Shaping a minibinder against a VRR-NUC domain-containing protein

The target, from Enterococcus raffinosus: MQIETRKEGATSGDLRKLLENYGGLCWKVDSDAGVPDRFCGLPGWSFFAEVKKQGEEPRPLQRKQIERLHLLGLDAFSIAGKSGLEEFEQEYLANRFEKKEKTEVRLLDYPD

The starting binder, 82 residues long: MEFTEEEIDLRIELFRELFFKLARSLRRELAERDDSESVRRMLRELEEIERRLNEGIENKDLGMVQAAFQQLIALIFEAHRS

This is the structural model for those sequences.
Amino acid sequence: MQIETRKEGATSGDLRKLLENYGGLCWKVDSDAGVPDRFCGLPGWSFFAEVKKQGEEPRPLQRKQIERLHLLGLDAFSIAGKSGLEEFEQEYLANRFEKKEKTEVRLLDYPD
Amino acid sequence: MEFTEEEIDLRIELFRELFFKLARSLRRELAERDDSESVRRMLRELEEIERRLNEGIENKDLGMVQAAFQQLIALIFEAHRS
């Protein structure tokens, strides 16, 4: 309910915070239209990502740019809204990476 | 699986386009920081990675292009670690 009715919904800042909870990094990159504008990293895994509004799908140019990244063997995601972030966490983060404590930022010492 | 010459050319071109966008973004970020040995070292490393990329392109060596791209990615994460 609250996720679908929020005016702002999920943002790139929410993606950054999610990744930081798993000890990851999220960097805004200067990119052309359609290319995901976040470059992200976790131990042993890097990927491109963008966050879109709830229910929004990638536009044709965005789909093309994601396909080009996949052609190079690079992971890329278009994440729609809070539910998209939740699905992303469950599918790609929760089973593979250790989540840090909610209220504490530990020294950045990744397992490699 | 081996790629055809056309597939190699396409992948090299796509890597080149993406590489220079990421490298420009990294260089811009480093230029905003205070001058330091760490910043100067990263800029020198970026220049070396750029040279490796260009060598790979000239030789149509997809493996070398991909390796240079991976080195750029590693440098980007180094620049953002606290």
């Amino acid at each position: 309910m609250q996720i679908e009715t929020r005016k702002e919904g999920a943002t790139s800042g929410d993606l950054r915070k999610l990744l930081e909870n798993y000890g990851g990094l999220c960097w805004k990159v200067d990119s052309d239209a359609g290319v995901p504008d976040r470059f992200c990293g976790l131990p042993g895994w890097s990927f491109f990502a963008e966050v879109k509004k709830q229910g929004e799908e990638p536009r044709p140019l965005q789909r093309k740019q994601i396909e080009r990244l996949h052609l190079l063997g690079l992971d890329a995601f278009s994440i729609a809204g809070k539910s998209g972030l939740e699905e992303f966490e469950q599918e790609y983060l929760a089973n593979r990476f250790e989540k840090k404590e909610k209220t504490e930022v530990r020294l950045l010492d990744y397992p490699d | 699986m081996e790629f055809t010459e056309e597939e190699i050319d396409l992948r090299i071109e796509l890597f080149r386009e993406l590489f220079f966008k990421l490298a420009r973004s990294l260089r811009r970020e480093l230029a905003e920081r205070d001058d330091s040995e760490s910043v100067r070292r990263m800029l020198r490393e970026l220049e070396e990675i750029e040279r490796r990329l260009n060598e790979g392109i000239e030789n149509k060596d997809l493996g070398m292009v991909q390796a240079a791209f991976q080195q750029l990615i590693a440098l980007i994460f180094e620049a953002h670690r606290s």

The site is largely hydrophobic. Target strands supply L25, W27, F39 and F48, a target helix supplies R68, L69, L71 and L72, and loops add L74, the polar stretch D30 to D32, and a patch around G24 and P43. The binder meets this surface with helices 1 and 3.

None of these binders has been made or assayed, so all structures and outcomes are computed. Each variant is compared with the reference, the best design so far, which is initially the starting binder.

The first variant changes L to F at position 14 and I to F at position 73. It is predicted to bind far more weakly, with no reliable pose. In the reference, L14 rests on target R68 and L72, and I73 on target F39. One or both rings may be too bulky.

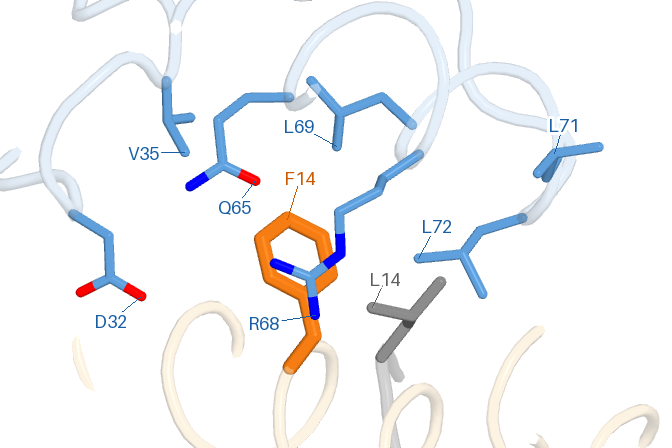
L to F at position 14 near target R68, L69 and L72, with the old side chain gray, the new one orange and target residues blue. In every panel, a dashed line is a polar contact in that particular model; the text counts only contacts that most of the models share.

Changing F to M at position 77 and R to F at position 81 gives much tighter predicted binding. M77 keeps target G41 and S46 from the wider footprint of F77. Whereas R81 touched target L25, F81 spreads over target G24, G41, L42 and P43, where glycines plausibly let a flat ring approach the backbone. The pose shifts, and binder E7 replaces E17 in the salt bridge with target R68. Neither change can be credited alone, and both carry into the new reference.

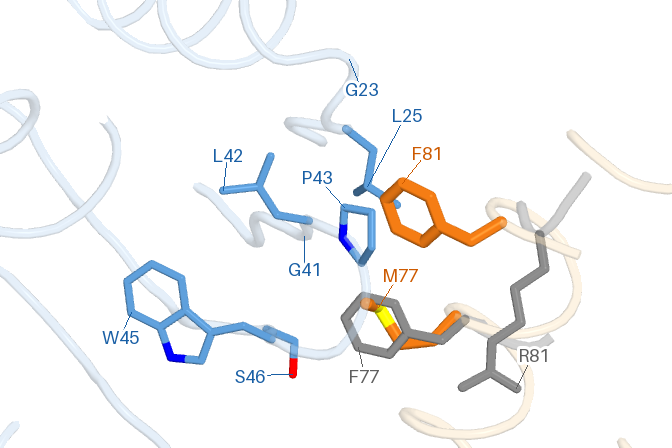
F to M at position 77 and R to F at position 81 near target G41, P43 and S46, with the old binder laid onto the new pose.

The next variant combines L to R at position 18, Q to V at 70, I to K at 73 and I to T at 76. Predicted binding is far weaker, and the placement is uncertain. Binder Q70 only grazed the target, but L18 covered target V35 and F48, I73 target F39, and I76 target W27 and F39. Bringing charged and polar groups onto these nonpolar surfaces is probably costly.

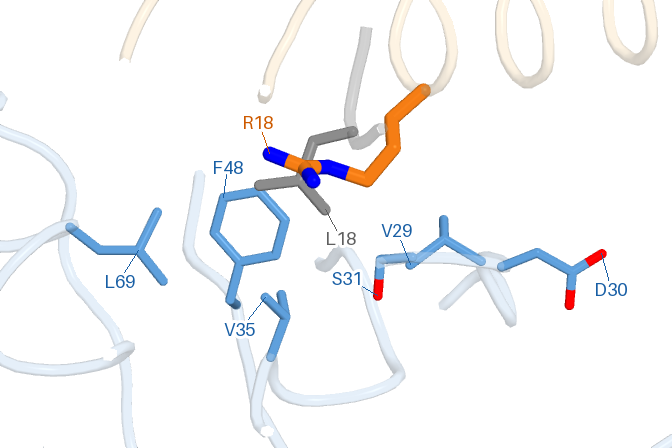
L to R at position 18 near target V35 and F48.

With R to K at position 11, E to D at 17, L to K at 22 and S to R at 25, the design is predicted to bind much more weakly and has no dependable pose. The first two changes preserve charge. The others add it where L22 met target F39 and F48 and S25 met target W27, making them the likelier causes.

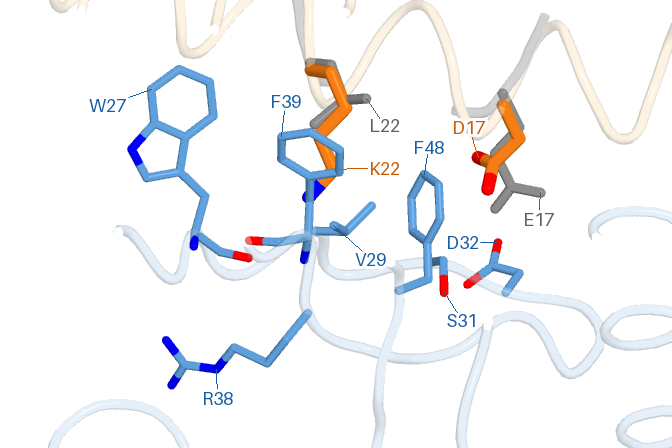
L to K at position 22 and E to D at position 17 near target D32, F39 and F48, with the variant laid onto the earlier pose.

F to L at position 69 and I to R at position 76 together weaken predicted binding greatly. The binder adopts a different pose: position 69 trades target F48 and L74 for F39, and position 76 leaves target W27 and F39 for L108. The smaller side chain, the new charge or both may unsettle the original fit.

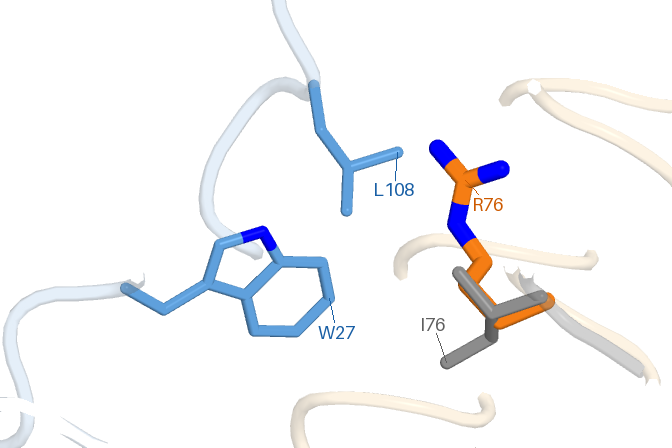
I to R at position 76 with target W27 and L108, the old binder laid onto the new pose.

Another variant changes F to L at position 15, E to D at 29, Q to M at 66 and I to V at 73. It is predicted to bind more tightly. Binder Q66 hydrogen-bonded to the backbone of target L72, while M66 lies against target L72 and L74, a reasonable home for a flexible nonpolar chain. Binder L15 keeps target L72 but releases L74, D29 stays on target W27, and V73 stays on target F39. The salt bridge from binder E7 disappears. No single change is isolated, and all four enter the reference.

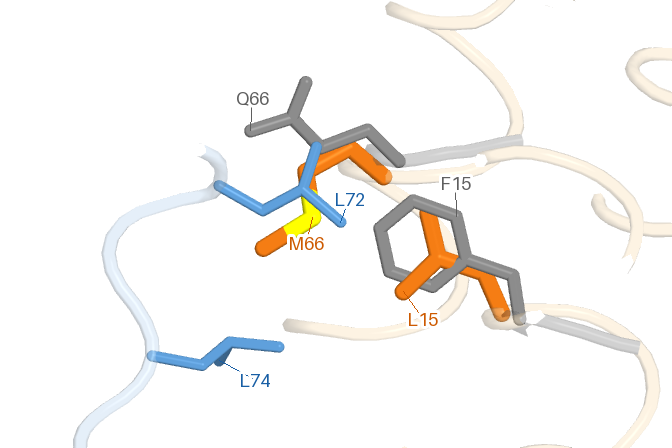
Q to M at position 66 and F to L at position 15 near target L72 and L74.

Next come L to V at position 18, L to V at 62, M to I at 66 and I to M at 76. This design is predicted to bind far more weakly, without a trustworthy pose. In the reference, L18 touches target V35 and F48, L62 and M66 meet target L72, and I76 meets target W27 and F39. Since every replacement is nonpolar, shape may be the difficulty.

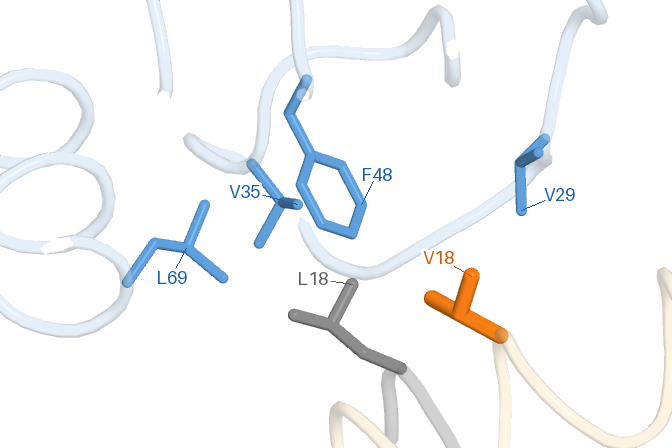
L to V at position 18 near target V29, V35 and F48.

Pairing L to V at position 18 with S to T at 25, M to R at 66 and H to A at 80 leaves predicted binding about the same. Binder V18 still reaches target V35 and F48, which suggests that the previous loss involves the other changes. Binder T25 stays on target W27, R66 hydrogen-bonds to the backbone of target L72, and A80 nearly loses target L25. The reference stands.

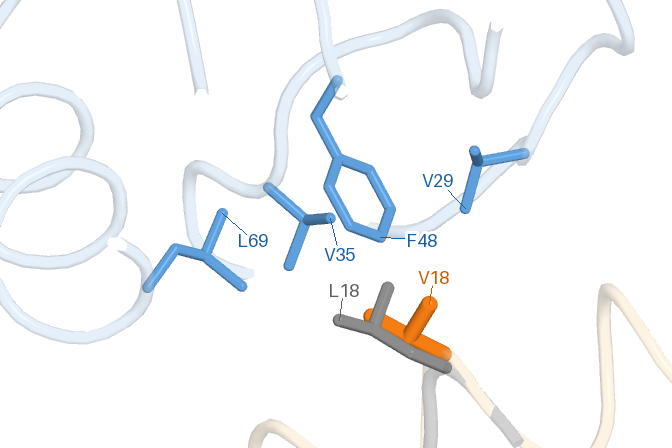
L to V at position 18 with target V35, F48 and L69.

A variant with F to W at position 69 and F to H at position 81 is predicted to bind much more weakly. Binder W69 retains target F48 and L74, but H81 gives up the patch that F81 covered and just brushes target G23. A smaller, more polar ring may suit that patch poorly, although the bulk of W69 could also contribute.

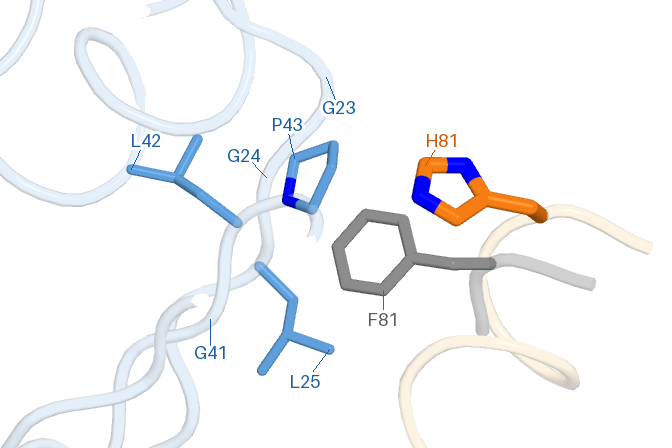
F to H at position 81 near target G23, G24 and P43.

E to R at position 17 and K to Y at position 21 make little difference to predicted binding. Binder E17 hydrogen-bonded to target S31 but sat near the like charge of target D32, with which R17 forms a salt bridge. Binder Y21 keeps the hydrogen bond to the backbone of target D30. An attractive new charge pair need not bring a net gain, and neither change is kept.

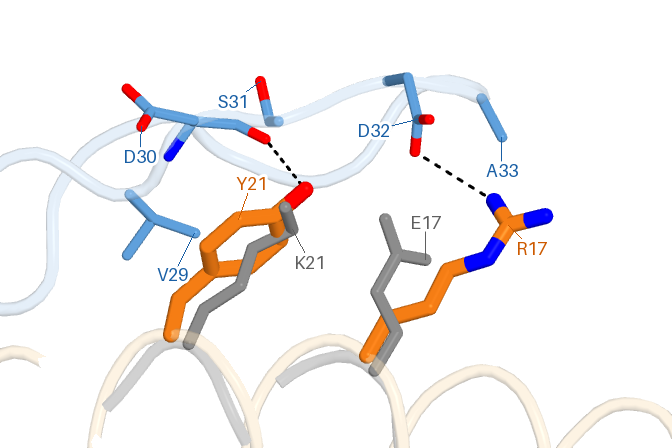
K to Y at position 21 and E to R at position 17 near target D30, S31 and D32.

With L to M at position 62 and F to Y at position 81, predicted binding is essentially unchanged. Binder M62 loosens its contact with target L72. Y81 covers less of the patch than F81, but keeps target P43 and hydrogen-bonds to the backbone of target G23, perhaps in compensation. The reference stays.

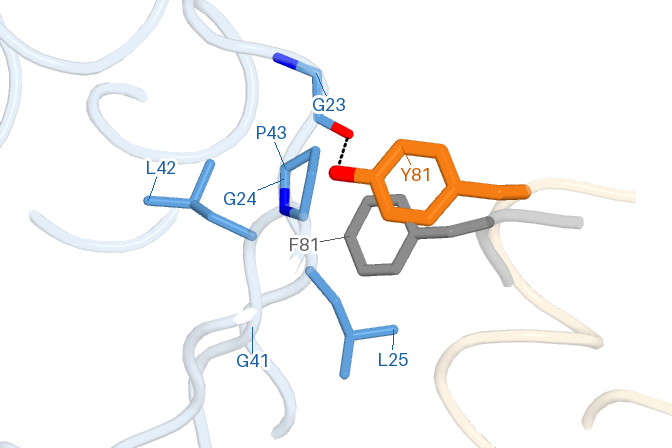
F to Y at position 81 near target G23 and P43.

The following variant changes E to N at position 17, L to I at 62, F to M at 69 and F to L at 81. It is predicted to bind far more weakly, in a different pose. Binder N17 and L81 have no lasting target contact, I62 moves from target L72 to L74, and M69 leaves target F48 and L74 for F39. Removing both aromatic rings is a plausible cause.

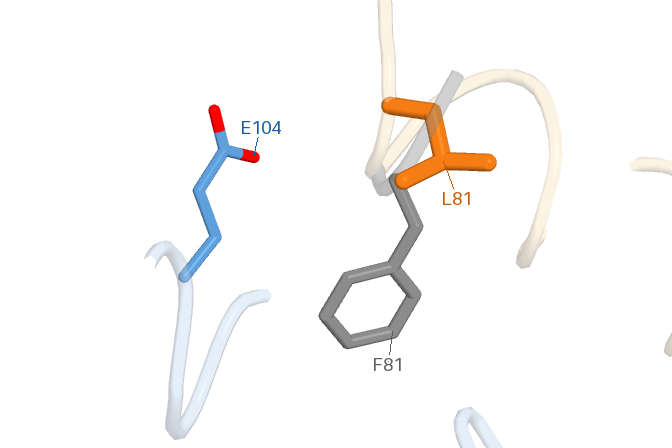
F to L at position 81 with target E104, the old binder laid onto the new pose.

For L to Y at position 62 and H to L at position 80, the prediction is much weaker binding. Binder Y62 scarcely reaches target L72, while L80 keeps target L25 and adds W27. Contacts along binder helix 1 rearrange, but they do not clearly explain the loss.

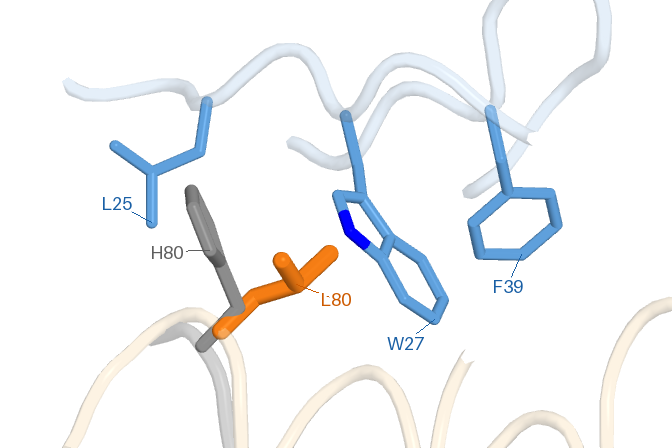
H to L at position 80 near target L25, W27 and F39, with the old binder laid onto the new pose.

Changing L to Y at position 14, E to H at 17, L to V at 26 and D to I at 29 sharply weakens predicted binding. Binder L14 touched target L69; Y14 adds target V35, R68 and L72 and a hydrogen bond to target Q65. Positions 26 and 29 stay on target W27. However, binder H17 loses its hold, L18 loses target V35, and M77 and F81 each shed contact. The larger ring may gain its footing at the expense of the wider fit.

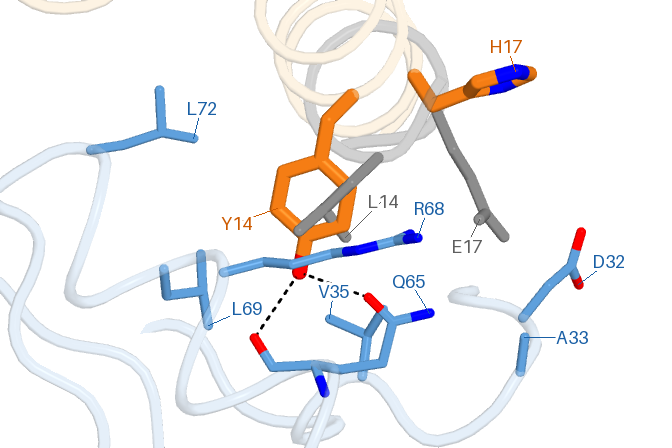
L to Y at position 14 and E to H at position 17 near target D32, Q65 and L69.

A further variant has L to Q at position 14, L to F at 15, L to Y at 22 and D to E at 29. It is predicted to bind far more weakly, and no clear pose emerges. Binder F15 and E29 appeared in earlier references, so suspicion falls on polar Q14 replacing leucine against target L69 and bulky Y22 replacing leucine against target F39.

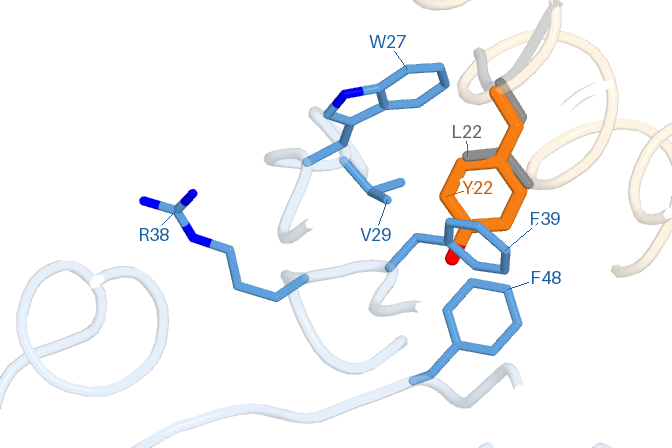
L to Y at position 22 near target W27, F39 and F48, with the variant laid onto the earlier pose.

R to M at position 11, L to Q at 14, L to F at 22 and H to T at 80 also give far weaker predicted binding and an unresolved pose. Binder M11 removes a like charge near target R68, and T80 replaces a contact with target L25. The leucines facing target L69 and F39 are again replaced, which may outweigh any electrostatic relief.

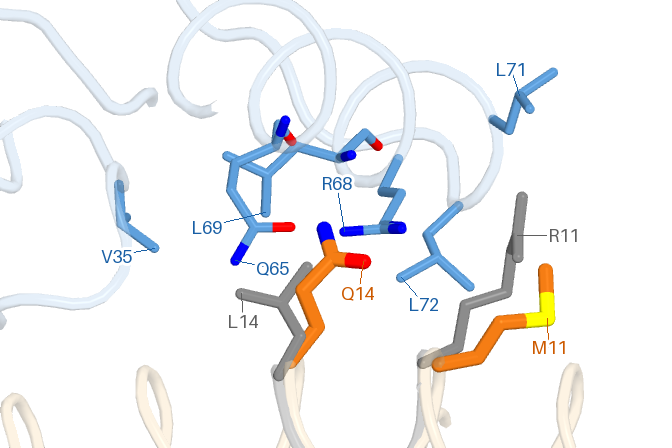
L to Q at position 14 and R to M at position 11 near target R68, L69 and L72, with the variant laid onto the earlier pose.

The best design overall is the sixth variant, carrying L15, D29, M66, V73, M77 and F81. It is predicted to bind much more tightly than the starting binder, with a confidently modelled interface.

Its sequence: MEFTEEEIDLRIELLRELFFKLARSLRRDLAERDDSESVRRMLRELEEIERRLNEGIENKDLGMVMAAFQQLVALIMEAHFS

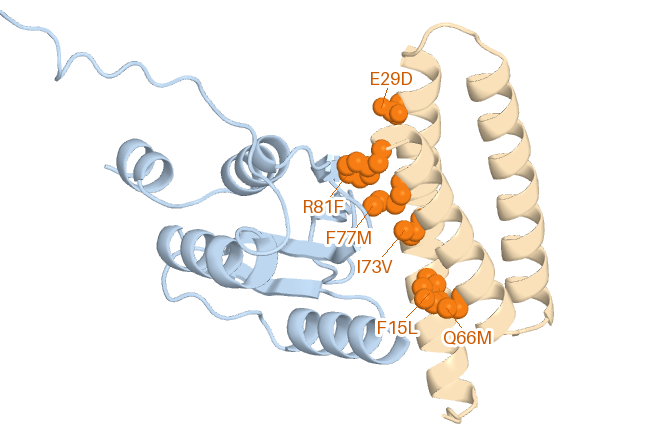
The whole final complex, with the target pale blue, the binder pale orange and side chains that differ from the start as orange spheres.

For this target, the predictions favor a closely fitted nonpolar face, though the grouped changes make each position's preference an inference. On helix 1, that means leucine at 14 against target L69, leucine or valine at 18 against target V35 and F48, and leucine at 22 against target F39. On helix 3, it means phenylalanine at 69 against target F48 and L74, compact aliphatic residues at 73 and 76 over target F39 and W27, and methionine at 77 alongside phenylalanine or tyrosine at 81 near target P43.

Positions 17, 21, 66 and 80 accept some variety. The predictions argue against charges at 18, 22, 73 and 76, rings at 14, 22 and 73, and adding local contacts at the cost of the overall fit.